# Editing a minibinder against an AA1-like domain-containing protein

The target is an AA1-like domain-containing protein from Diaporthales.

Target sequence: MKSVCIITGLVSLAAATRDFTKLAYANAITEDVAENCEFPAYYTVSDFKTFTPTSSNQTEVTFGFVDSDTNITTTCSLNSTSTNIAEEDRTPEYACDNSLVNFYWSSNKLTMVEVTCPDSATQYLVSGSWIPTLSCQNCTDGVECATVGNETAHRGTFTSIDPASSGSS

Starting binder: QNRRYNVSPEEREKFHEKLLKIMEEYMEELGKEDPEEAKEFEKYYKRFKEDMKGFDDLRDYWLPR

Folding the sequences together gives this model.
Amino acid sequence: MKSVCIITGLVSLAAATRDFTKLAYANAITEDVAENCEFPAYYTVSDFKTFTPTSSNQTEVTFGFVDSDTNITTTCSLNSTSTNIAEEDRTPEYACDNSLVNFYWSSNKLTMVEVTCPDSATQYLVSGSWIPTLSCQNCTDGVECATVGNETAHRGTFTSIDPASSGSS
Amino acid sequence: QNRRYNVSPEEREKFHEKLLKIMEEYMEELGKEDPEEAKEFEKYYKRFKEDMKGFDDLRDYWLPR
Repeated sequence: MKSVCIITGLVSLAAATRDFTKLAYANAITEDVAENCEFPAYYTVSDFKTFTPTSSNQTEVTFGFVDSDTNITTTCSLNSTSTNIAEEDRTPEYACDNSLVNFYWSSNKLTMVEVTCPDSATQYLVSGSWIPTLSCQNCTDGVECATVGNETAHRGTFTSIDPASSGSS
Repeated sequence: QNRRYNVSPEEREKFHEKLLKIMEEYMEELGKEDPEEAKEFEKYYKRFKEDMKGFDDLRDYWLPR
């Protein structure tokens, strides 16, 4: 009996969180945020896996990313051709195929960063972290690790938001 | 894809303070009308505070110099 009421109310929890984030932005005194600017609360990471080649010891990473609130679906990877987009002395950061989505893979933790409001003078970076549970197998050319069970389609939560500028003064 | 983090530390801190105040007020009002839902929101609020602090440690060089 409570499932219908809870679903209705708890579905509003994510919307209420987005509503409070939007309200907080308005109170931070910027008139330039478009009303169609979305502040997502959740994302999905699918098929997360790593591969460490025997020959190079450089671990590769691949996964899918979806954010239904911003209508983004992209693939993310870290390999020898990836470009670190962070400035020097910062944790390495890599772009996904959609460059509005970026990530860190450090200390066995995946941190997703998504740029929101990309057409506004002030942009916002939403971030969330997840430590995947990996099952590893020895393969001919290295070690492959992958998520199992419910984590093959992990719903992560964005739990940080930061204002940023697009680089214009 | 350069400098998407070009805001001052003071501007960032002000934004976070306002956001946290709004979340605290919402949680208090929700607690008066629906304590079960307020408990769930409190878990999110605590996670939000922790992660914002943790991301400071990760991103300490992201802010403008």

All structures and binding effects described here are predicted by computation, and none is measured.

## The two helices and the target strand around S160

What do L19G in the binder's first helix and R47D in its second do together? Predicted affinity falls, so the starting binder remains the working design. L19 rests against target A24, and R47 hydrogen-bonds to the backbone of target S129. The edited binder cannot be placed reliably. Glycine removes the packing side chain and aspartate cannot donate arginine's hydrogen bond, so either edit could be responsible.

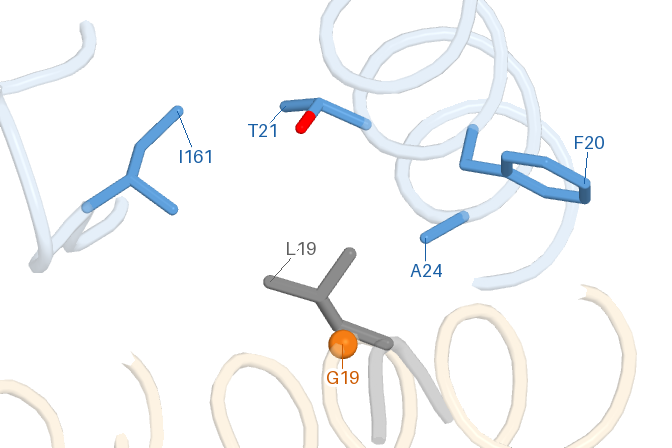
L19G laid onto the earlier pose near target F20, T21, A24 and I161, with the old side chain gray, the new one orange and target residues blue. Dashes in these pictures mark polar contacts in a single prediction; the text goes by what most predictions agree on, which may be fewer bonds.

How does the binder fare with R3D in its opening loop and F48Q in the second helix? It ranks worse, and both edits are dropped. R3 only grazes target S165 and G167, whereas F48 lies against target T159 and S160. No dependable pose emerges, but trading that ring for a polar amide seems the likelier cost.

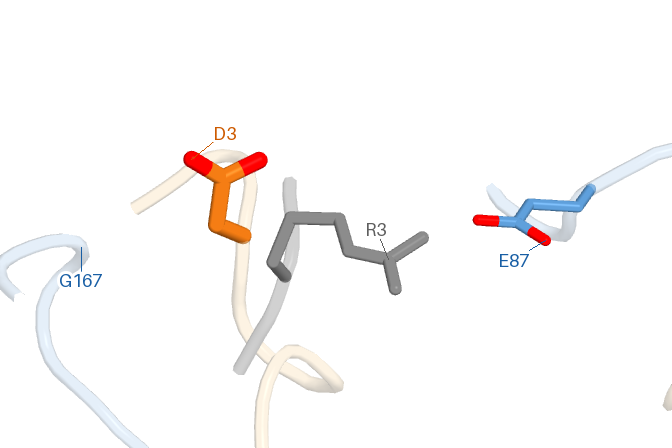
R3D beside target E87 and G167.

What if the first helix takes H16I and the second M52K? Computed binding goes down, leaving the working design as it is. H16 hydrogen-bonds to target D162 and the backbone of target I161, while M52 touches target S160. The new contacts are uncertain. Isoleucine's side chain cannot form hydrogen bonds, and lysine brings charge to a packing position, but this round cannot separate those effects.

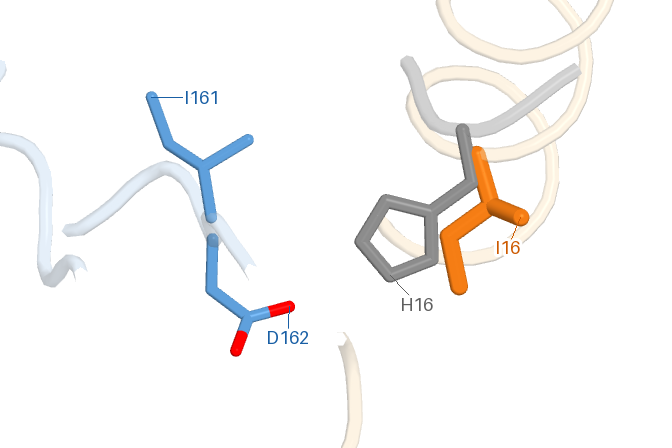
H16I laid onto the earlier pose, with target I161 and D162.

What comes of pairing H16V with Y26L, both in the first helix? Predicted binding is essentially unchanged, and the pair is not adopted. V16 has no lasting target contact, while L26 keeps tyrosine's contact with target F20 and adds target L23 and A24. The binder shifts, with W62 gaining target V113 and L125 and F55 losing target T111 and S127. Either histidine's hydrogen bonds are dispensable or the new packing offsets their loss.

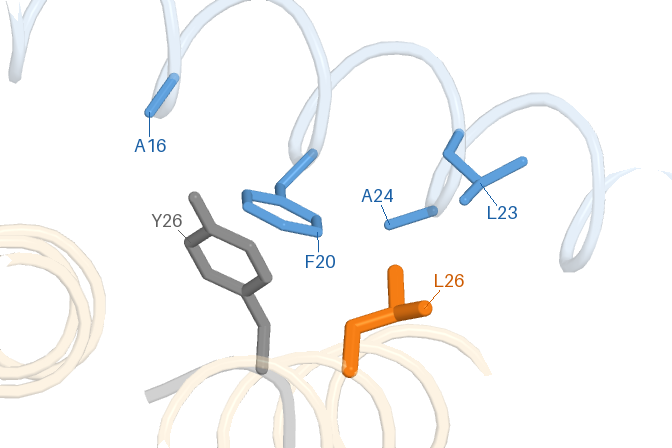
Y26L among target A16, F20, L23 and A24.

What happens with R12G in the first helix and R47Y in the second? The modelled interaction gets weaker, so both arginines stay. R12 forms a salt bridge with target D162, which glycine cannot replace, and tyrosine may not reproduce R47's hydrogen bond to target S129. With no trustworthy structure for the variant, both explanations remain open.

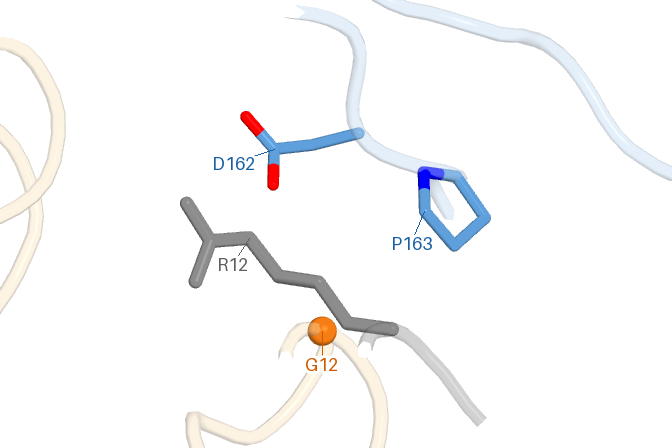
R12G next to target D162 and P163.

## The opening loop and the hydrophobic face

How do R4W in the opening loop and D56N in the second helix affect the design? Predicted affinity rises, and this variant becomes the working design. R4 only brushes the target, whereas W4 settles against target V115 and Q123. Neither D56 nor N56 makes a steady contact. In the shifted pose, F55 gains target V113 and D162, although R12 loses its salt bridge. The broad indole ring plausibly helps, but removing the charge at position 56 may also contribute.

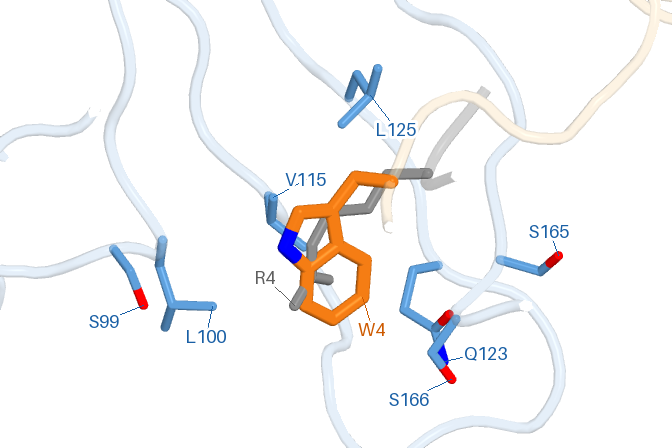
R4W with nearby target residues, including V115, Q123 and L125.

What follows from adding lysines through N2K in the opening loop and F48K in the second helix? Computed binding drops sharply, and neither is kept. N2 makes only glancing contact with target I85 and E93, but F48 now sits against target F20, T159, S160 and I161. The variant has no clear placement. Burying a charge in place of that ring is probably costly, consistent with the earlier round containing F48Q.

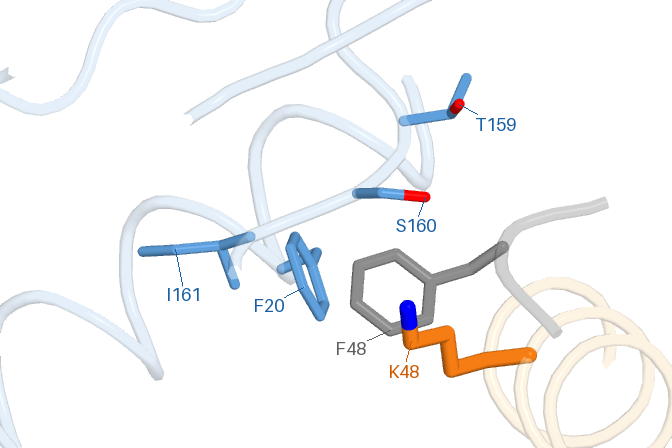
F48K facing target F20, T159, S160 and I161.

What about F15W in the first helix with F41N in the second? The design ranks far worse and is set aside. F15 nestles among target N27, Y124, I161, D162 and P163, while F41 meets target L23. Tryptophan may be too large for the first site, and asparagine too polar for the second, though the new pose is too uncertain to show either.

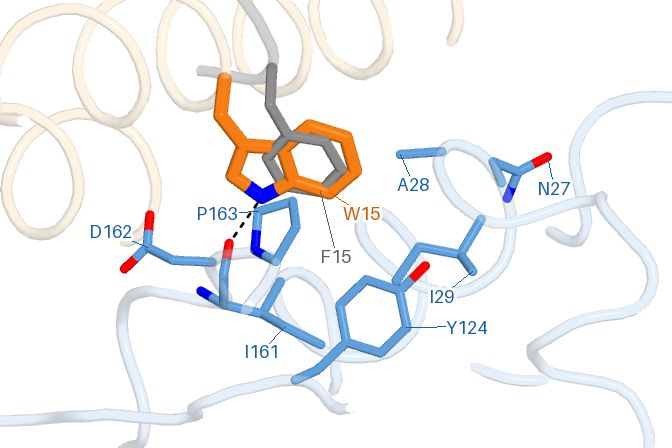
F15W amid target residues including N27, Y124, I161 and P163.

What does L58F, late in the second helix, do alone? Predicted binding is greatly reduced, so leucine stays. L58 fits against target T91, Y104 and T111, and its backbone hydrogen-bonds to that same T91. The variant finds no convincing pose. Both side chains are hydrophobic, which suggests that the trouble is the size or shape of the rigid ring.

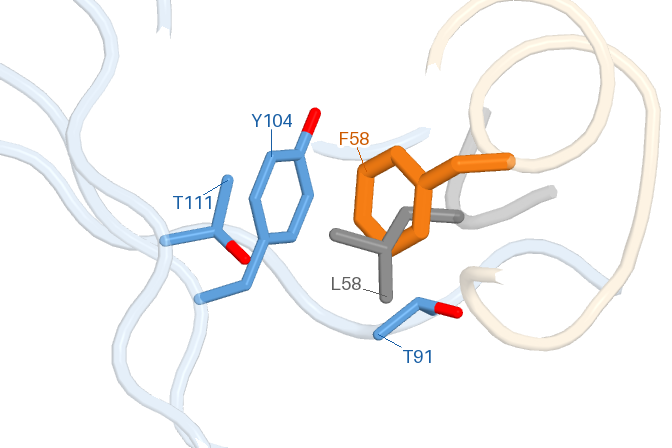
L58F beside target T91, Y104 and T111.

## Along the second helix

How does the single edit M52W play out in the second helix? The modelled interaction gets much stronger, and W52 joins the working design. Methionine leans on target S160, whereas tryptophan hydrogen-bonds to target D162, which loses its bond to binder H16. Elsewhere, L19 gains target I161, Y44 target T157 and F55 target S160. The indole offers both bulk and an NH donor, which may suit an acidic group bordering a packed surface.

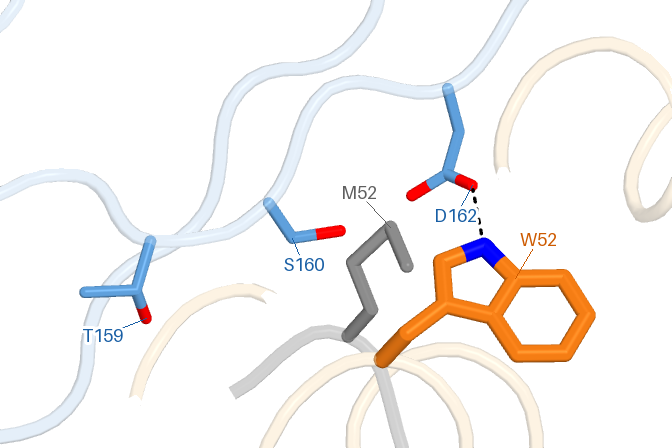
M52W with target T159, S160 and D162.

What is the effect of M27I in the first helix plus G54E in the second? Predicted affinity falls, and both are discarded. Position 27 has no steady target contact before or after. E54, unlike glycine, forms a salt bridge with target K109, but L19 loses target I161 and F55 loses target S160. The added charge pair may be worth less than that packing, though M27I could also act indirectly.

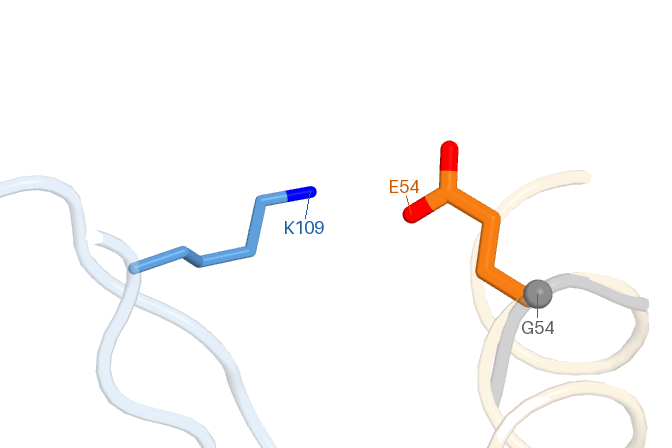
G54E and target K109.

How does the second helix respond to F41M alone? Computed binding goes down, so phenylalanine is retained. In the working design F41 touches target A16 and F20, while methionine keeps only the latter. F15 and L19 also lose target I161, and Y44 loses target T157, despite some new contacts elsewhere. A rigid ring may brace this face better than a flexible chain.

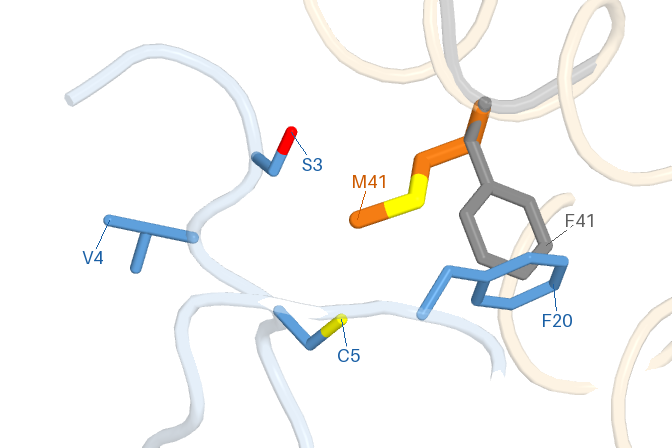
F41M with the old binder laid onto the new pose, showing target S3, V4, C5 and F20.

## The binder's ends and the helical face between them

What happens when Q1N at the N terminus accompanies Y61E in the C-terminal loop? Predicted binding is improved, and both edits enter the working design. Q1 has no stable contact, while N1 skims target I85. Y61's backbone hydrogen bonding to target T91 gives way to light contact between E61 and target D89 and R90. Meanwhile R3 gains target A164, Y5 target E87 and R59 target Y104. The edited residues' own contacts do not explain the gain.

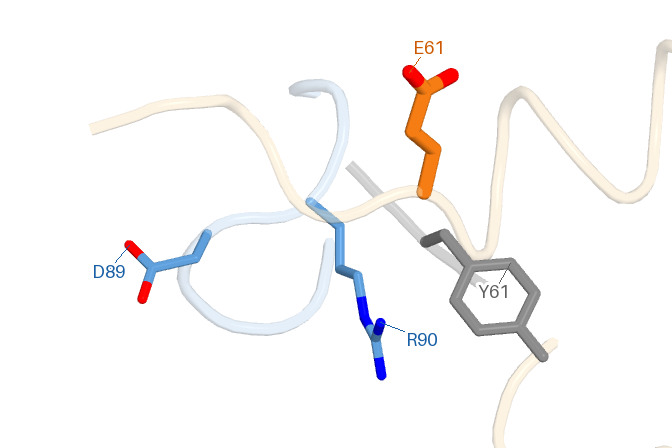
Y61E near target D89 and R90.

What do tyrosines in both helices, F15Y and R47Y, bring? Predicted affinity falls steeply, and the pair is rejected. F15 is surrounded by target I29, Y124, I161, D162 and P163, and R47 now lies on target T159. The variant's position is unresolved. A hydroxyl may be hard to bury at position 15, fitting the snug site suggested by F15W, but R47Y also appears in an earlier losing round.

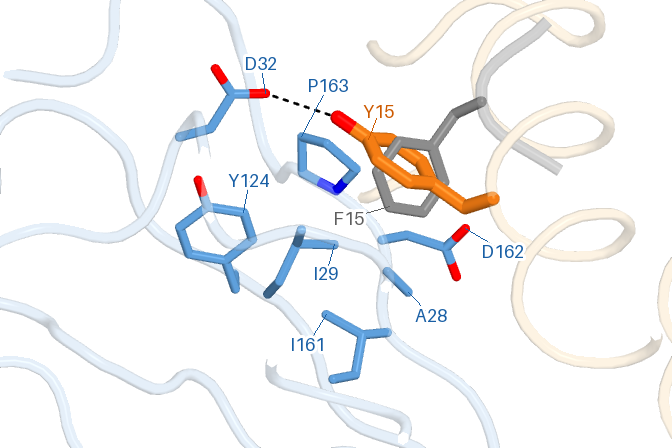
F15Y among target residues including I29, D32, Y124, I161 and P163.

What does G54E do by itself in the second helix of this working design? It ranks far worse, so glycine remains. Glutamate again bridges to target K109 from a position that otherwise has no steady contact. The binder shifts, and although W4 gains target V115, it loses target L125 and D162, while R3 loses target A164. In both rounds with G54E, the salt bridge seems to come at the expense of the wider fit.

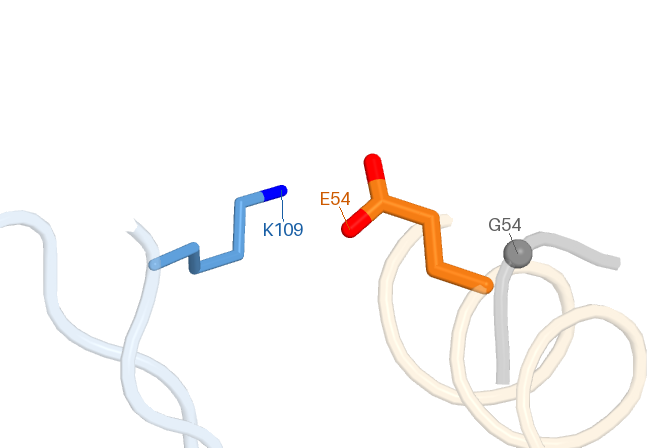
G54E shown with target K109.

How do the amides introduced by E37Q and F55N suit the second helix? The modelled interaction gets weaker, and neither is carried forward. E37 lies against target R18 and F20, whereas Q37 meets target V11 and S12 and hydrogen-bonds to the backbone of target L13. F55 spans target T111, S127, G128 and S160, while N55 touches target S127 and hydrogen-bonds to target S160. The polar bonds may not repay the lost aromatic surface, though either edit could matter.

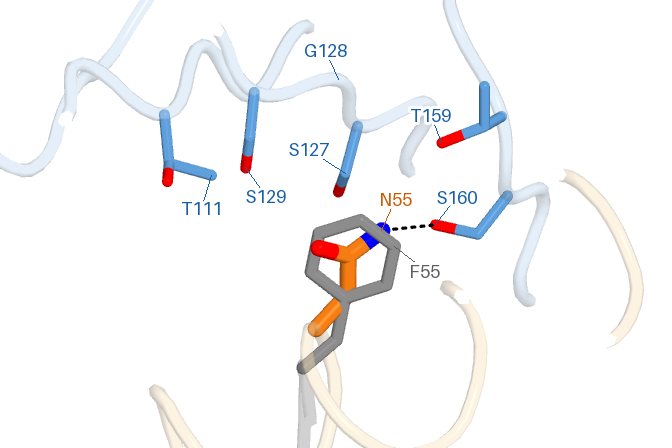
F55N over target residues including T111, S127, G128 and S160.

What results from replacing arginines in the second helix through R47Q and R59L? Computed binding goes down a long way, and the working design stands. Q47 retains only a trace of R47's contact with target T159. R59 rests on target Y104, hydrogen-bonds to target S127 and forms a salt bridge with target D162. In the shifted pose, L59 offers just a backbone hydrogen bond to target R90. Losing R59's reach and charge is the likelier cause, but it is not tested alone.

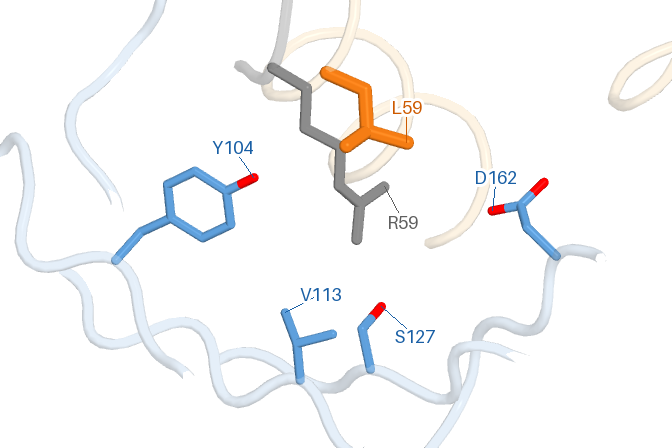
R59L with target Y104, V113, S127 and D162.

What of E37L in the second helix with W62P in the C-terminal loop? Predicted binding is reduced, and both edits are left out. L37 trades target R18 and F20 for target V11, S12 and L13, much as Q37 does. W62 covers target D89 and R90, while proline keeps only the latter, and the pose moves. Lost charge at position 37, lost ring surface or proline's constrained backbone could each contribute.

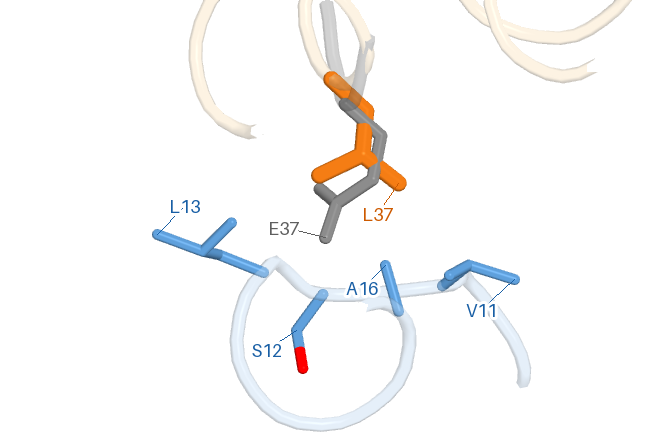
E37L with the old binder laid onto the new pose, showing target V11, S12, L13 and A16.

## The whole interface

The best design carries Q1N, R4W, M52W, D56N and Y61E. It ranks far better than the start, and its interface is predicted with confidence.

Final binder: NNRWYNVSPEEREKFHEKLLKIMEEYMEELGKEDPEEAKEFEKYYKRFKEDWKGFNDLRDEWLPR

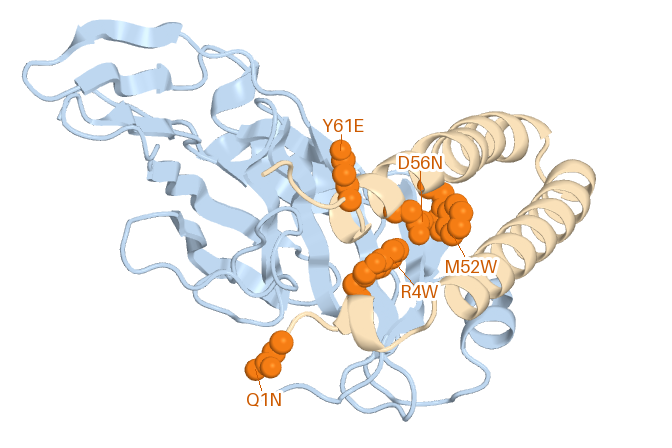
The final complex, with the target pale blue, the binder pale orange and the side chains that differ from the start as orange spheres.

The predictions favor a hydrophobic, largely aromatic face along target T159 to P163 and the neighboring strands, supplied by binder F15, L19, F48 and F55. Binder F41 extends that face to target F20 and Y25, and leucine suits position 58, against target T91, Y104 and T111. Single edits support the choices at 41 and 58, while the evidence for the others comes from paired edits.

At target D162, the predictions favor hydrogen-bond donors and positive charge: tryptophan at binder position 52, the only gain traced to one edit, and probably arginine at 59. In the binder's loops, they lean toward tryptophan at 4, against target L125 and D162, and at 62, against target D89 and R90.

They argue against polar replacements for binder F48 or F55, larger side chains at 15 or 58, methionine at 41 and glutamate at 54. An added salt bridge or hydrogen bond does not by itself raise predicted affinity, and the surrounding fit appears to matter at least as much.